Scientist: The target is a DUF1652 domain-containing protein from Pseudomonadaceae: MTQFRRLDVEAVLHEAYPLFNFSCYREEGGRYSIRLSSQLADMPCTTVVGIHGDELSSAGRVRSLGLELIDSFID

The starting nanobody, numbered sequentially rather than by antibody convention: QLQLVESGGGLVQAGGSLRLSCTASGSAYMMGWFRQGPGKEREFVAVIFIRNDKTYYVDSVKGRFTISRDNAKNTLYLQMNSLKSEDTAVYYCAAVQIIDYVMPYYWGKGTRVTVSS

A model of the two together, with the target as the first chain:
Amino acid sequence: MTQFRRLDVEAVLHEAYPLFNFSCYREEGGRYSIRLSSQLADMPCTTVVGIHGDELSSAGRVRSLGLELIDSFID
Amino acid sequence: QLQLVESGGGLVQAGGSLRLSCTASGSAYMMGWFRQGPGKEREFVAVIFIRNDKTYYVDSVKGRFTISRDNAKNTLYLQMNSLKSEDTAVYYCAAVQIIDYVMPYYWGKGTRVTVSS
Repeated sequence: MTQFRRLDVEAVLHEAYPLFNFSCYREEGGRYSIRLSSQLADMPCTTVVGIHGDELSSAGRVRSLGLELIDSFID
Repeated sequence: QLQLVESGGGLVQAGGSLRLSCTASGSAYMMGWFRQGPGKEREFVAVIFIRNDKTYYVDSVKGRFTISRDNAKNTLYLQMNSLKSEDTAVYYCAAVQIIDYVMPYYWGKGTRVTVSS
């Protein structure tokens, strides 16, 4: 169902943060999850769940969310 | 524009040690070292995240190489111990910034490390 979205979330994130891999999954209830990993070394993968659709409603919001995820990932 | 200047490369015998330095003209989100051996693609060696000083290494250098940073001098270091012939490469300092949700990359010119048997 992500093919009907107005915005390609993964494309926005990969353009902004090319050292990180993002996979965006639609969950039930209009929620999303994003799996984050890095191409650098043995950094662990992490998945953030419960993302509200309005955080993905524009390229700017997607980029801002991506930075928050990266900052949490390296903690 | 961030500038990176490497130094410390040279010829060293196998089993020896060498310390590389990289002076940056400003701050970064993360800094690291990459290397390119003869006939090989450039490969990741080590990275340090500036916010929390967390470090990560390629498996082949774990336990032998240490990345570190002197915040006051804007200088990145790579301490290379127990060097092997396979470590022969041009070593590149790299830095990544995040500016307005864009992640620009910067590379130094490289410093050559040759490990002789």

All structures and outcomes here are computed predictions, not measurements.

The binder's Met103 rests against target Tyr17, Pro18 and Phe20. Is p.Met103Gln bad news for binding?

Colleague: Yes, predicted binding suffers. No reliable pose emerges, but a polar amide may suit that hydrophobic loop less well in this background.

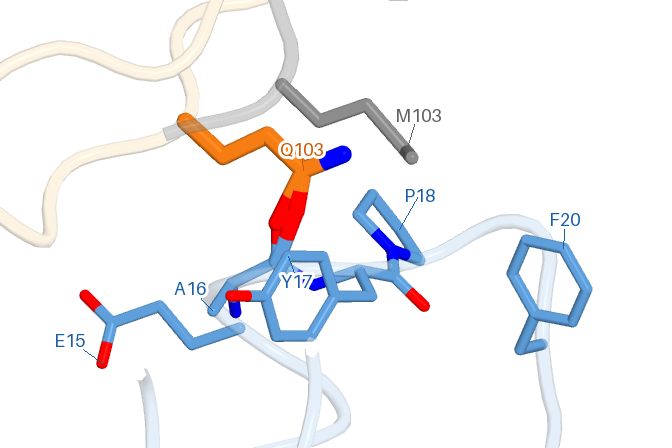
Mutation p.Met103Gln near target Tyr17, Pro18 and Phe20, with the old side chain gray, the new orange and target residues blue. Dashes in these pictures mark polar contacts in a single prediction; the text counts only contacts that most of the models share.

Scientist: Binder Arg51 hydrogen-bonds to target Asp71's backbone and forms a salt bridge with Asp75. True or false: p.Arg51Ser changes binding very little.

Colleague: False; modelled binding deteriorates. The pose is uncertain, but short, neutral serine presumably forfeits the charge pairing.

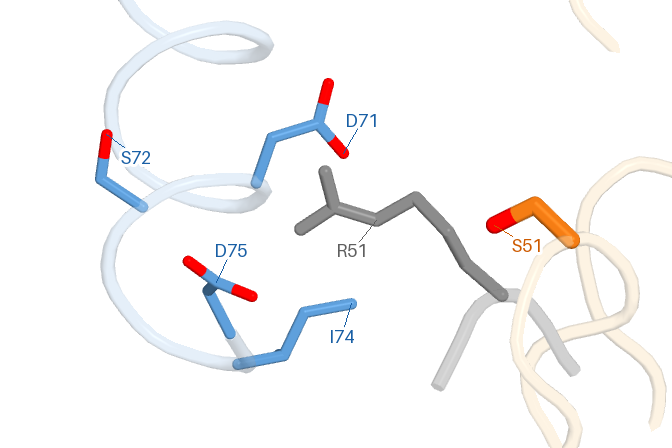
Mutation p.Arg51Ser near target Asp71 and Asp75.

Scientist: Binder Val102 grazes target Ala16, while binder Tyr105 contacts target Pro18 and Leu19, hydrogen-bonding to the latter's backbone. Should p.Val102Trp with p.Tyr105Ile leave binding intact or change it?

Colleague: Change it, for the better, in the prediction, making this the incumbent, our running best. Trp102 lies against target Glu15, Ala16 and Arg63, Ile105 keeps only the Leu19 packing, and binder Val47 gains target Leu40. Tryptophan's broad ring may bury more surface, though neither mutation is isolated.

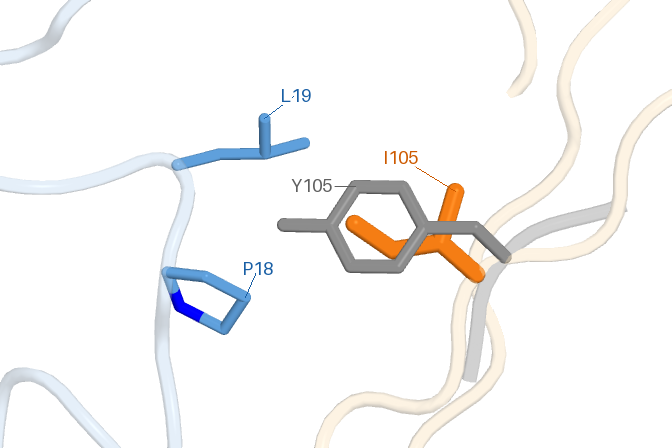
Mutation p.Tyr105Ile near target Pro18 and Leu19.

Scientist: Binder Met30 touches target Leu19. Met103 now contacts target Tyr17 and Phe20 and shares a backbone hydrogen bond with Ala16. Does p.Met30Leu with p.Met103Gln improve, impair or maintain binding?

Colleague: It likely impairs it severely, with no dependable pose predicted. Both mutations could disturb packing against the same target loop.

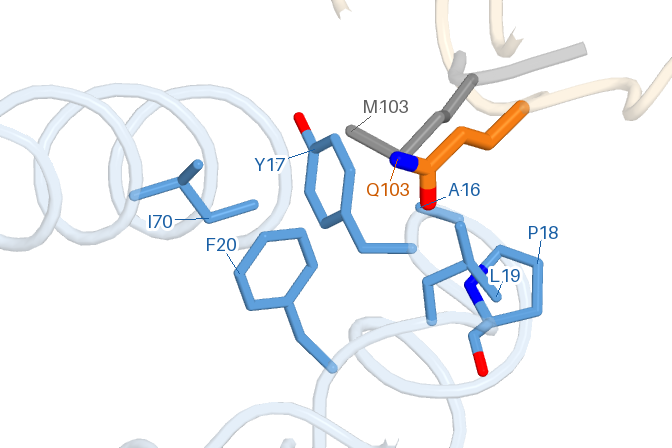
Mutation p.Met103Gln near target Ala16 through Phe20.

Scientist: Is pairing p.Met103Gln with p.Ile105Asp bad news, given that the old residues meet target Tyr17 and Phe20, and Leu19, respectively?

Colleague: Yes, computed binding suffers greatly. Without a credible structure, I cannot divide the blame.

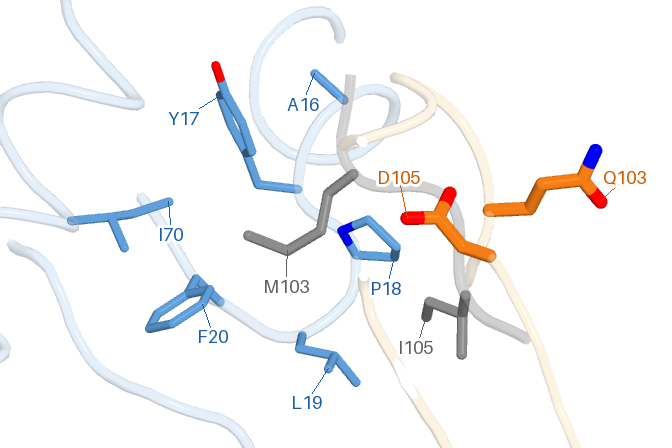
Mutations p.Met103Gln and p.Ile105Asp, overlaid on the earlier pose near target Tyr17 and Leu19.

Scientist: Binder Arg51 now pairs with both target Asp71 and Asp75, Met103 meets the target's Tyr17 loop, and binder Asp53 has no lasting contact. True or false: combining p.Arg51Ser, p.Asp53Gly and p.Met103Gln matters little.

Colleague: False; predicted binding deteriorates sharply, leaving the pose unresolved. Two of these mutations already hurt separately, so this says little about glycine.

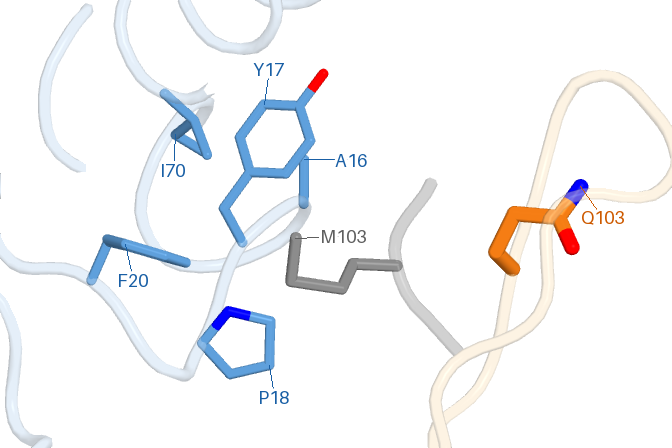
Mutation p.Met103Gln, overlaid on the earlier pose near target Tyr17 and Phe20.

Scientist: Should binding survive p.Arg51Ser, p.Met103Gln and p.Ile105Asp, replacing the partners of the target's aspartates, Tyr17 and Leu19?

Colleague: Expect a large change for the worse. No trustworthy pose results, perhaps because charge pairing and loop packing are disturbed together.

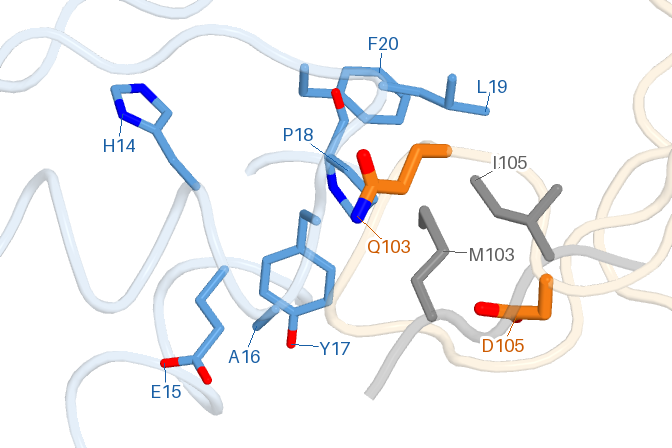
Mutations p.Met103Gln and p.Ile105Asp, overlaid on the earlier pose near target His14 through Phe20.

Scientist: Estimate the effect of p.Met103Gln alone on this incumbent, where methionine meets target Ala16, Tyr17 and Phe20.

Colleague: It badly impairs modelled binding, and the placement is unclear. This mutation could therefore account for the last four losses without its companions.

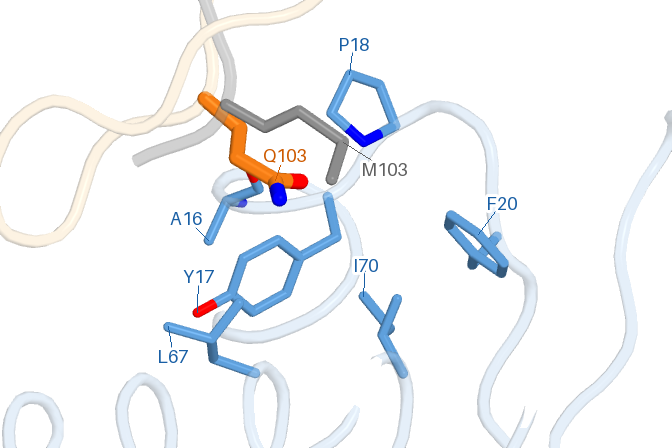
Mutation p.Met103Gln near target Ala16, Tyr17 and Phe20.

Scientist: Binder Arg51 holds the target aspartates, Tyr56 touches target Met43, and Tyr101 lies along target Arg63, Ser64 and Leu67. Are p.Arg51Tyr, p.Tyr56Leu and p.Tyr101Asp together bad news?

Colleague: Yes, predicted binding suffers heavily. Lost salt bridges and aromatic packing are plausible causes, though there is no firm pose to inspect.

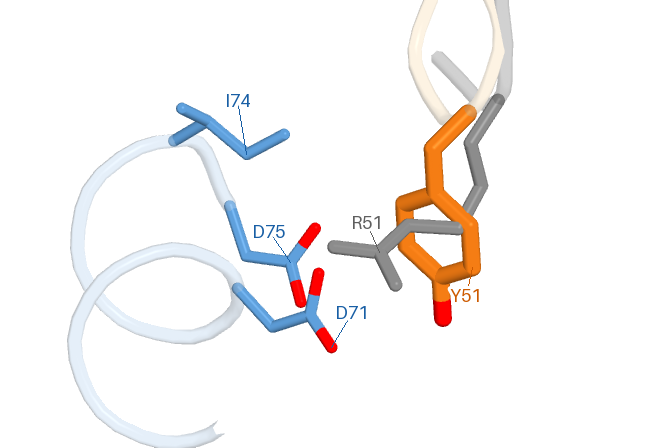
Mutation p.Arg51Tyr, overlaid on the earlier pose near target Asp71 and Asp75.

Scientist: Binder Gln97 has no regular partner, and Ile105 touches target Leu19. True or false: p.Gln97Arg with p.Ile105Asp changes little.

Colleague: False; computed binding falls steeply. No convincing pose explains why, and either mutation or their combination could be responsible.

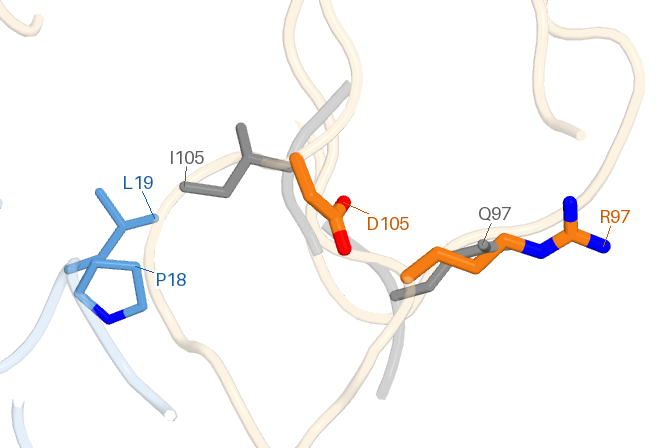
Mutations p.Gln97Arg and p.Ile105Asp, overlaid on the earlier pose near target Pro18 and Leu19.

Scientist: Should p.Arg51Tyr, p.Tyr101Thr and p.Met103Arg leave binding intact? The old residues meet the target's aspartates, Arg63 helix and Tyr17 loop, respectively.

Colleague: They change it much for the worse in the prediction, with no settled pose. Altering three contact patches at once probably removes too much support.

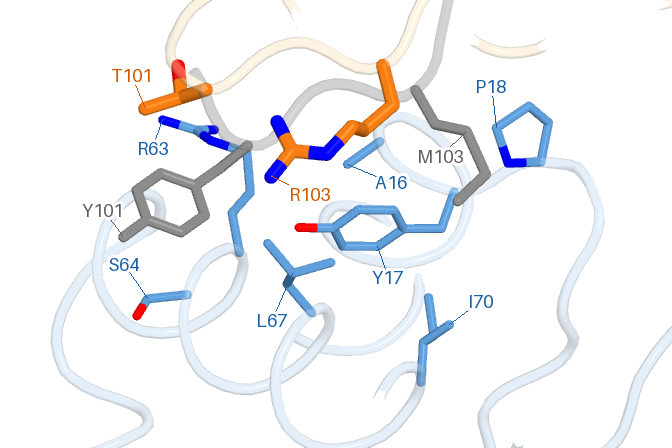
Mutations p.Met103Arg and p.Tyr101Thr, overlaid on the earlier pose near target Tyr17, Arg63 and Leu67.

Scientist: What is your estimate for p.Tyr101His, replacing the ring against target Arg63, Ser64 and Leu67?

Colleague: It roughly maintains predicted binding, so the incumbent stays. His101 keeps all three contacts and adds a hydrogen bond from its backbone to target Tyr17. A smaller ring apparently suffices.

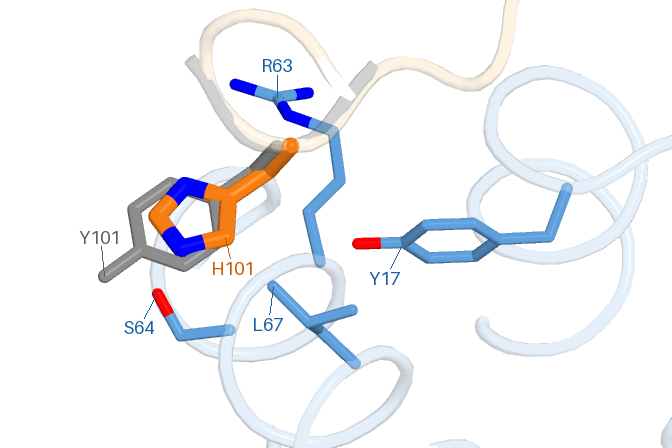
Mutation p.Tyr101His near target Tyr17, Arg63, Ser64 and Leu67.

Scientist: Binder Tyr29 contacts target Ile70 and Ile74 and hydrogen-bonds to Asp71. Binder Asn52 bonds to target Ile74's backbone, and Met103 meets the target's Tyr17 loop. Is combining p.Tyr29Asn, p.Asn52Trp and p.Met103Tyr bad news?

Colleague: Yes, expected binding drops a long way, and the pose is doubtful. Lost helix packing or crowding by the new rings might contribute.

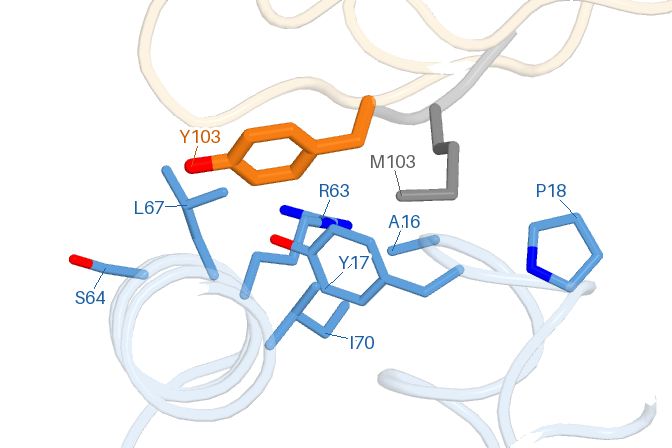
Mutation p.Met103Tyr near target Tyr17, Pro18 and Leu67.

Scientist: True or false: p.Met103Gly, removing the side chain against target Tyr17 and Phe20, makes little difference.

Colleague: False; modelled binding deteriorates drastically, without a clear pose. Glycine probably leaves a gap and loosens the binder's loop.

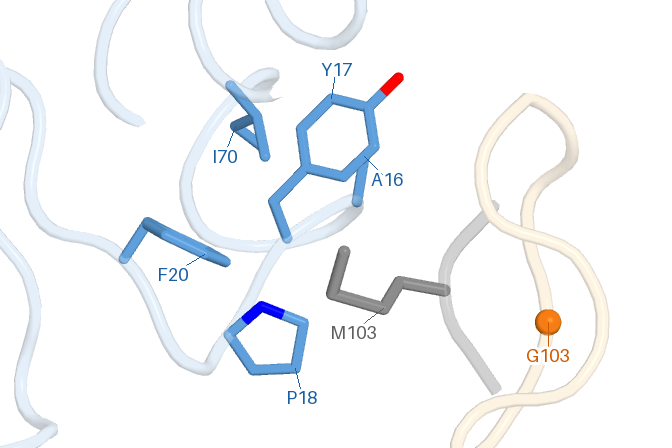
Mutation p.Met103Gly, overlaid on the earlier pose near target Tyr17 and Phe20.

Scientist: Should p.Tyr101Trp, enlarging the ring on target Arg63, Ser64 and Leu67, preserve binding or change it?

Colleague: Change it, for the worse, by prediction. Trp101 keeps those partners, but binder Val47 loses target Leu40, and Met103 loses its backbone bond to target Ala16. The extra bulk may shift the binder.

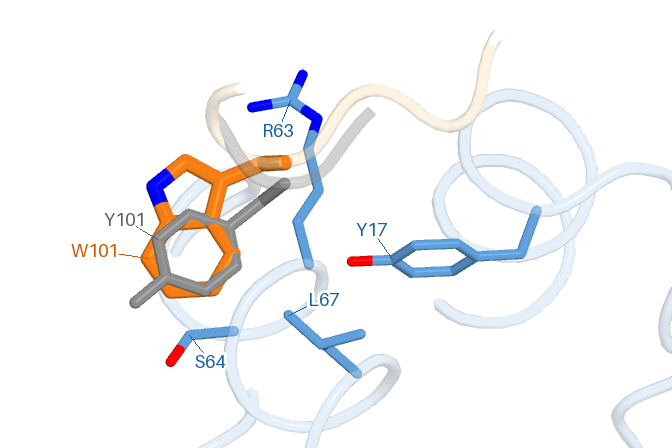
Mutation p.Tyr101Trp near target Arg63, Ser64 and Leu67.

Scientist: Binder Asp53 and Pro104 lack stable contacts, while Met103 meets target Ala16, Tyr17 and Phe20. Estimate p.Asp53Gly, p.Met103Gln and p.Pro104His together.

Colleague: This step improves predicted binding and becomes the incumbent. Gln103 keeps the Ala16 backbone bond, nestles against target Tyr17, Pro18 and Leu19, and hydrogen-bonds to Leu19's backbone. Gly53 and His104 make no consistent contact.

Replacing the rigid proline may let the neighbouring glutamine satisfy its amide. That fits the earlier loss with Gly53 and Gln103, where proline remained, but Arg51 was also mutated there, so the credit stays uncertain.

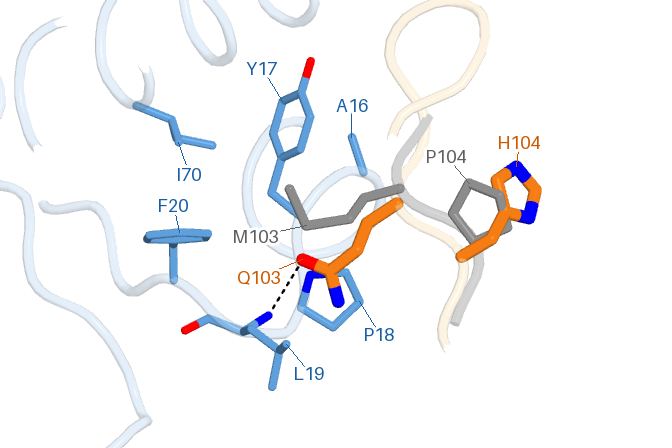
Mutations p.Met103Gln and p.Pro104His near target Ala16 through Phe20.

Scientist: Binder Lys54 hydrogen-bonds to the backbones of target Ile74 and Asp75, and Tyr56 touches target Met43. Is p.Lys54Gly with p.Tyr56Leu bad news?

Colleague: Yes, computed binding suffers. Leu56 still reaches Met43, but Gly53 has no steady partner. The missing hydrogen bonds may matter, as may the missing ring.

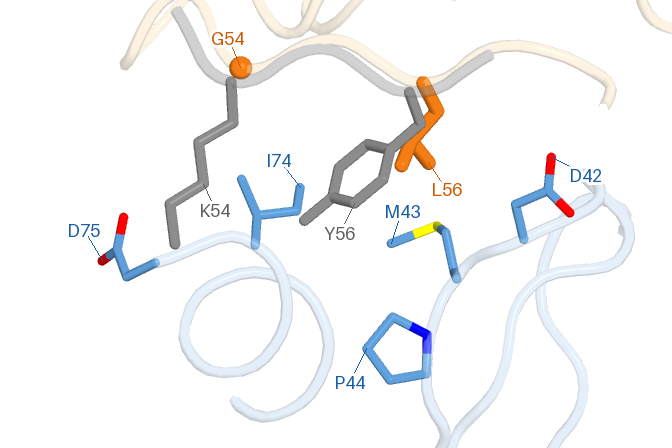
Mutations p.Lys54Gly and p.Tyr56Leu near target Met43, Ile74 and Asp75.

Scientist: Binder Arg51 pairs with target Asp71 and Asp75 and now also touches Ile74. True or false: p.Arg51Phe changes little.

Colleague: False; predicted binding weakens. Phe51 only brushes Asp75. Since serine also loses here, positive charge and hydrogen bonding seem more important than bulk.

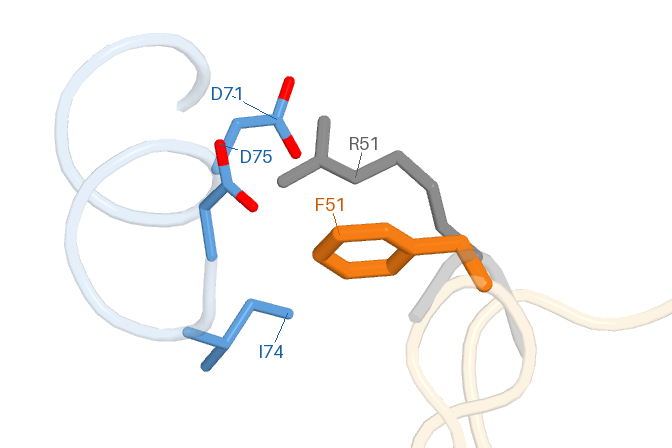
Mutation p.Arg51Phe near target Asp71, Ile74 and Asp75.

Scientist: Binder Ile105 now only skims target Leu19. Should I expect p.Ile105Asp to leave binding intact or change it?

Colleague: Expect a change for the better, and this mutation is kept. Asp105 has no persistent target contact, and binder Lys54 loses its bond to target Ile74, so the contacts don't explain the gain. The earlier losses with Asp105 all involved other mutations and a different background.

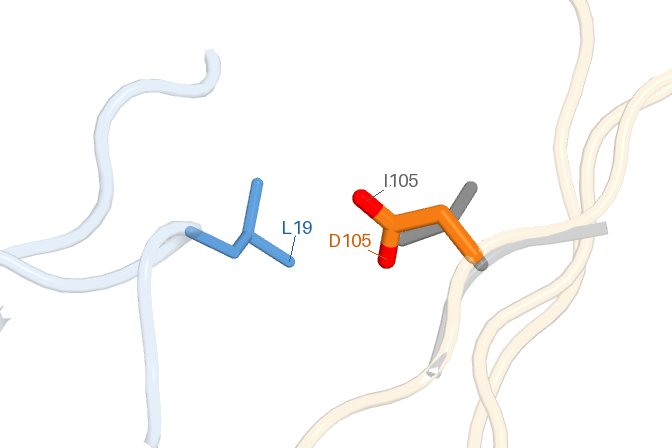
Mutation p.Ile105Asp near target Leu19.

Scientist: Which design is best overall?

Colleague: This last incumbent: QLQLVESGGGLVQAGGSLRLSCTASGSAYMMGWFRQGPGKEREFVAVIFIRNGKTYYVDSVKGRFTISRDNAKNTLYLQMNSLKSEDTAVYYCAAVQIIDYWQHDYWGKGTRVTVSS

It carries p.Asp53Gly, p.Val102Trp, p.Met103Gln, p.Pro104His and p.Tyr105Asp. Predicted binding is far better than at the start, with moderate confidence in the interface.

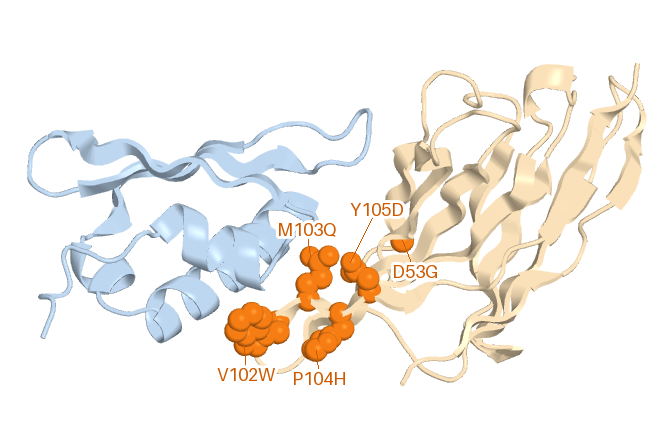
The final complex, with the target pale blue, the binder pale orange and side chains differing from the start as orange spheres.

Scientist: What does this target want from a binder?

Colleague: The predictions favor arginine at binder position 51, facing target Asp71 and Asp75, and a medium-sized ring, tyrosine or histidine, at 101 against the target's Arg63 helix. They also favor tryptophan at 102 and glutamine at 103 beside His104, although both gains come from combined mutations. In that setting, 105 needs no target contact, and aspartate beats isoleucine.

Keeping the binder's Lys54 and Tyr56 pair is favored too. Binder Tyr29, Met30, Phe44 and Phe49 cover hydrophobic target residues, including Leu19, Leu40, Met43 and Ile74, but their individual importance is untested.

The predictions argue against removing the charge at 51, placing tryptophan at 101, or putting glycine or glutamine at 103 while Pro104 remains.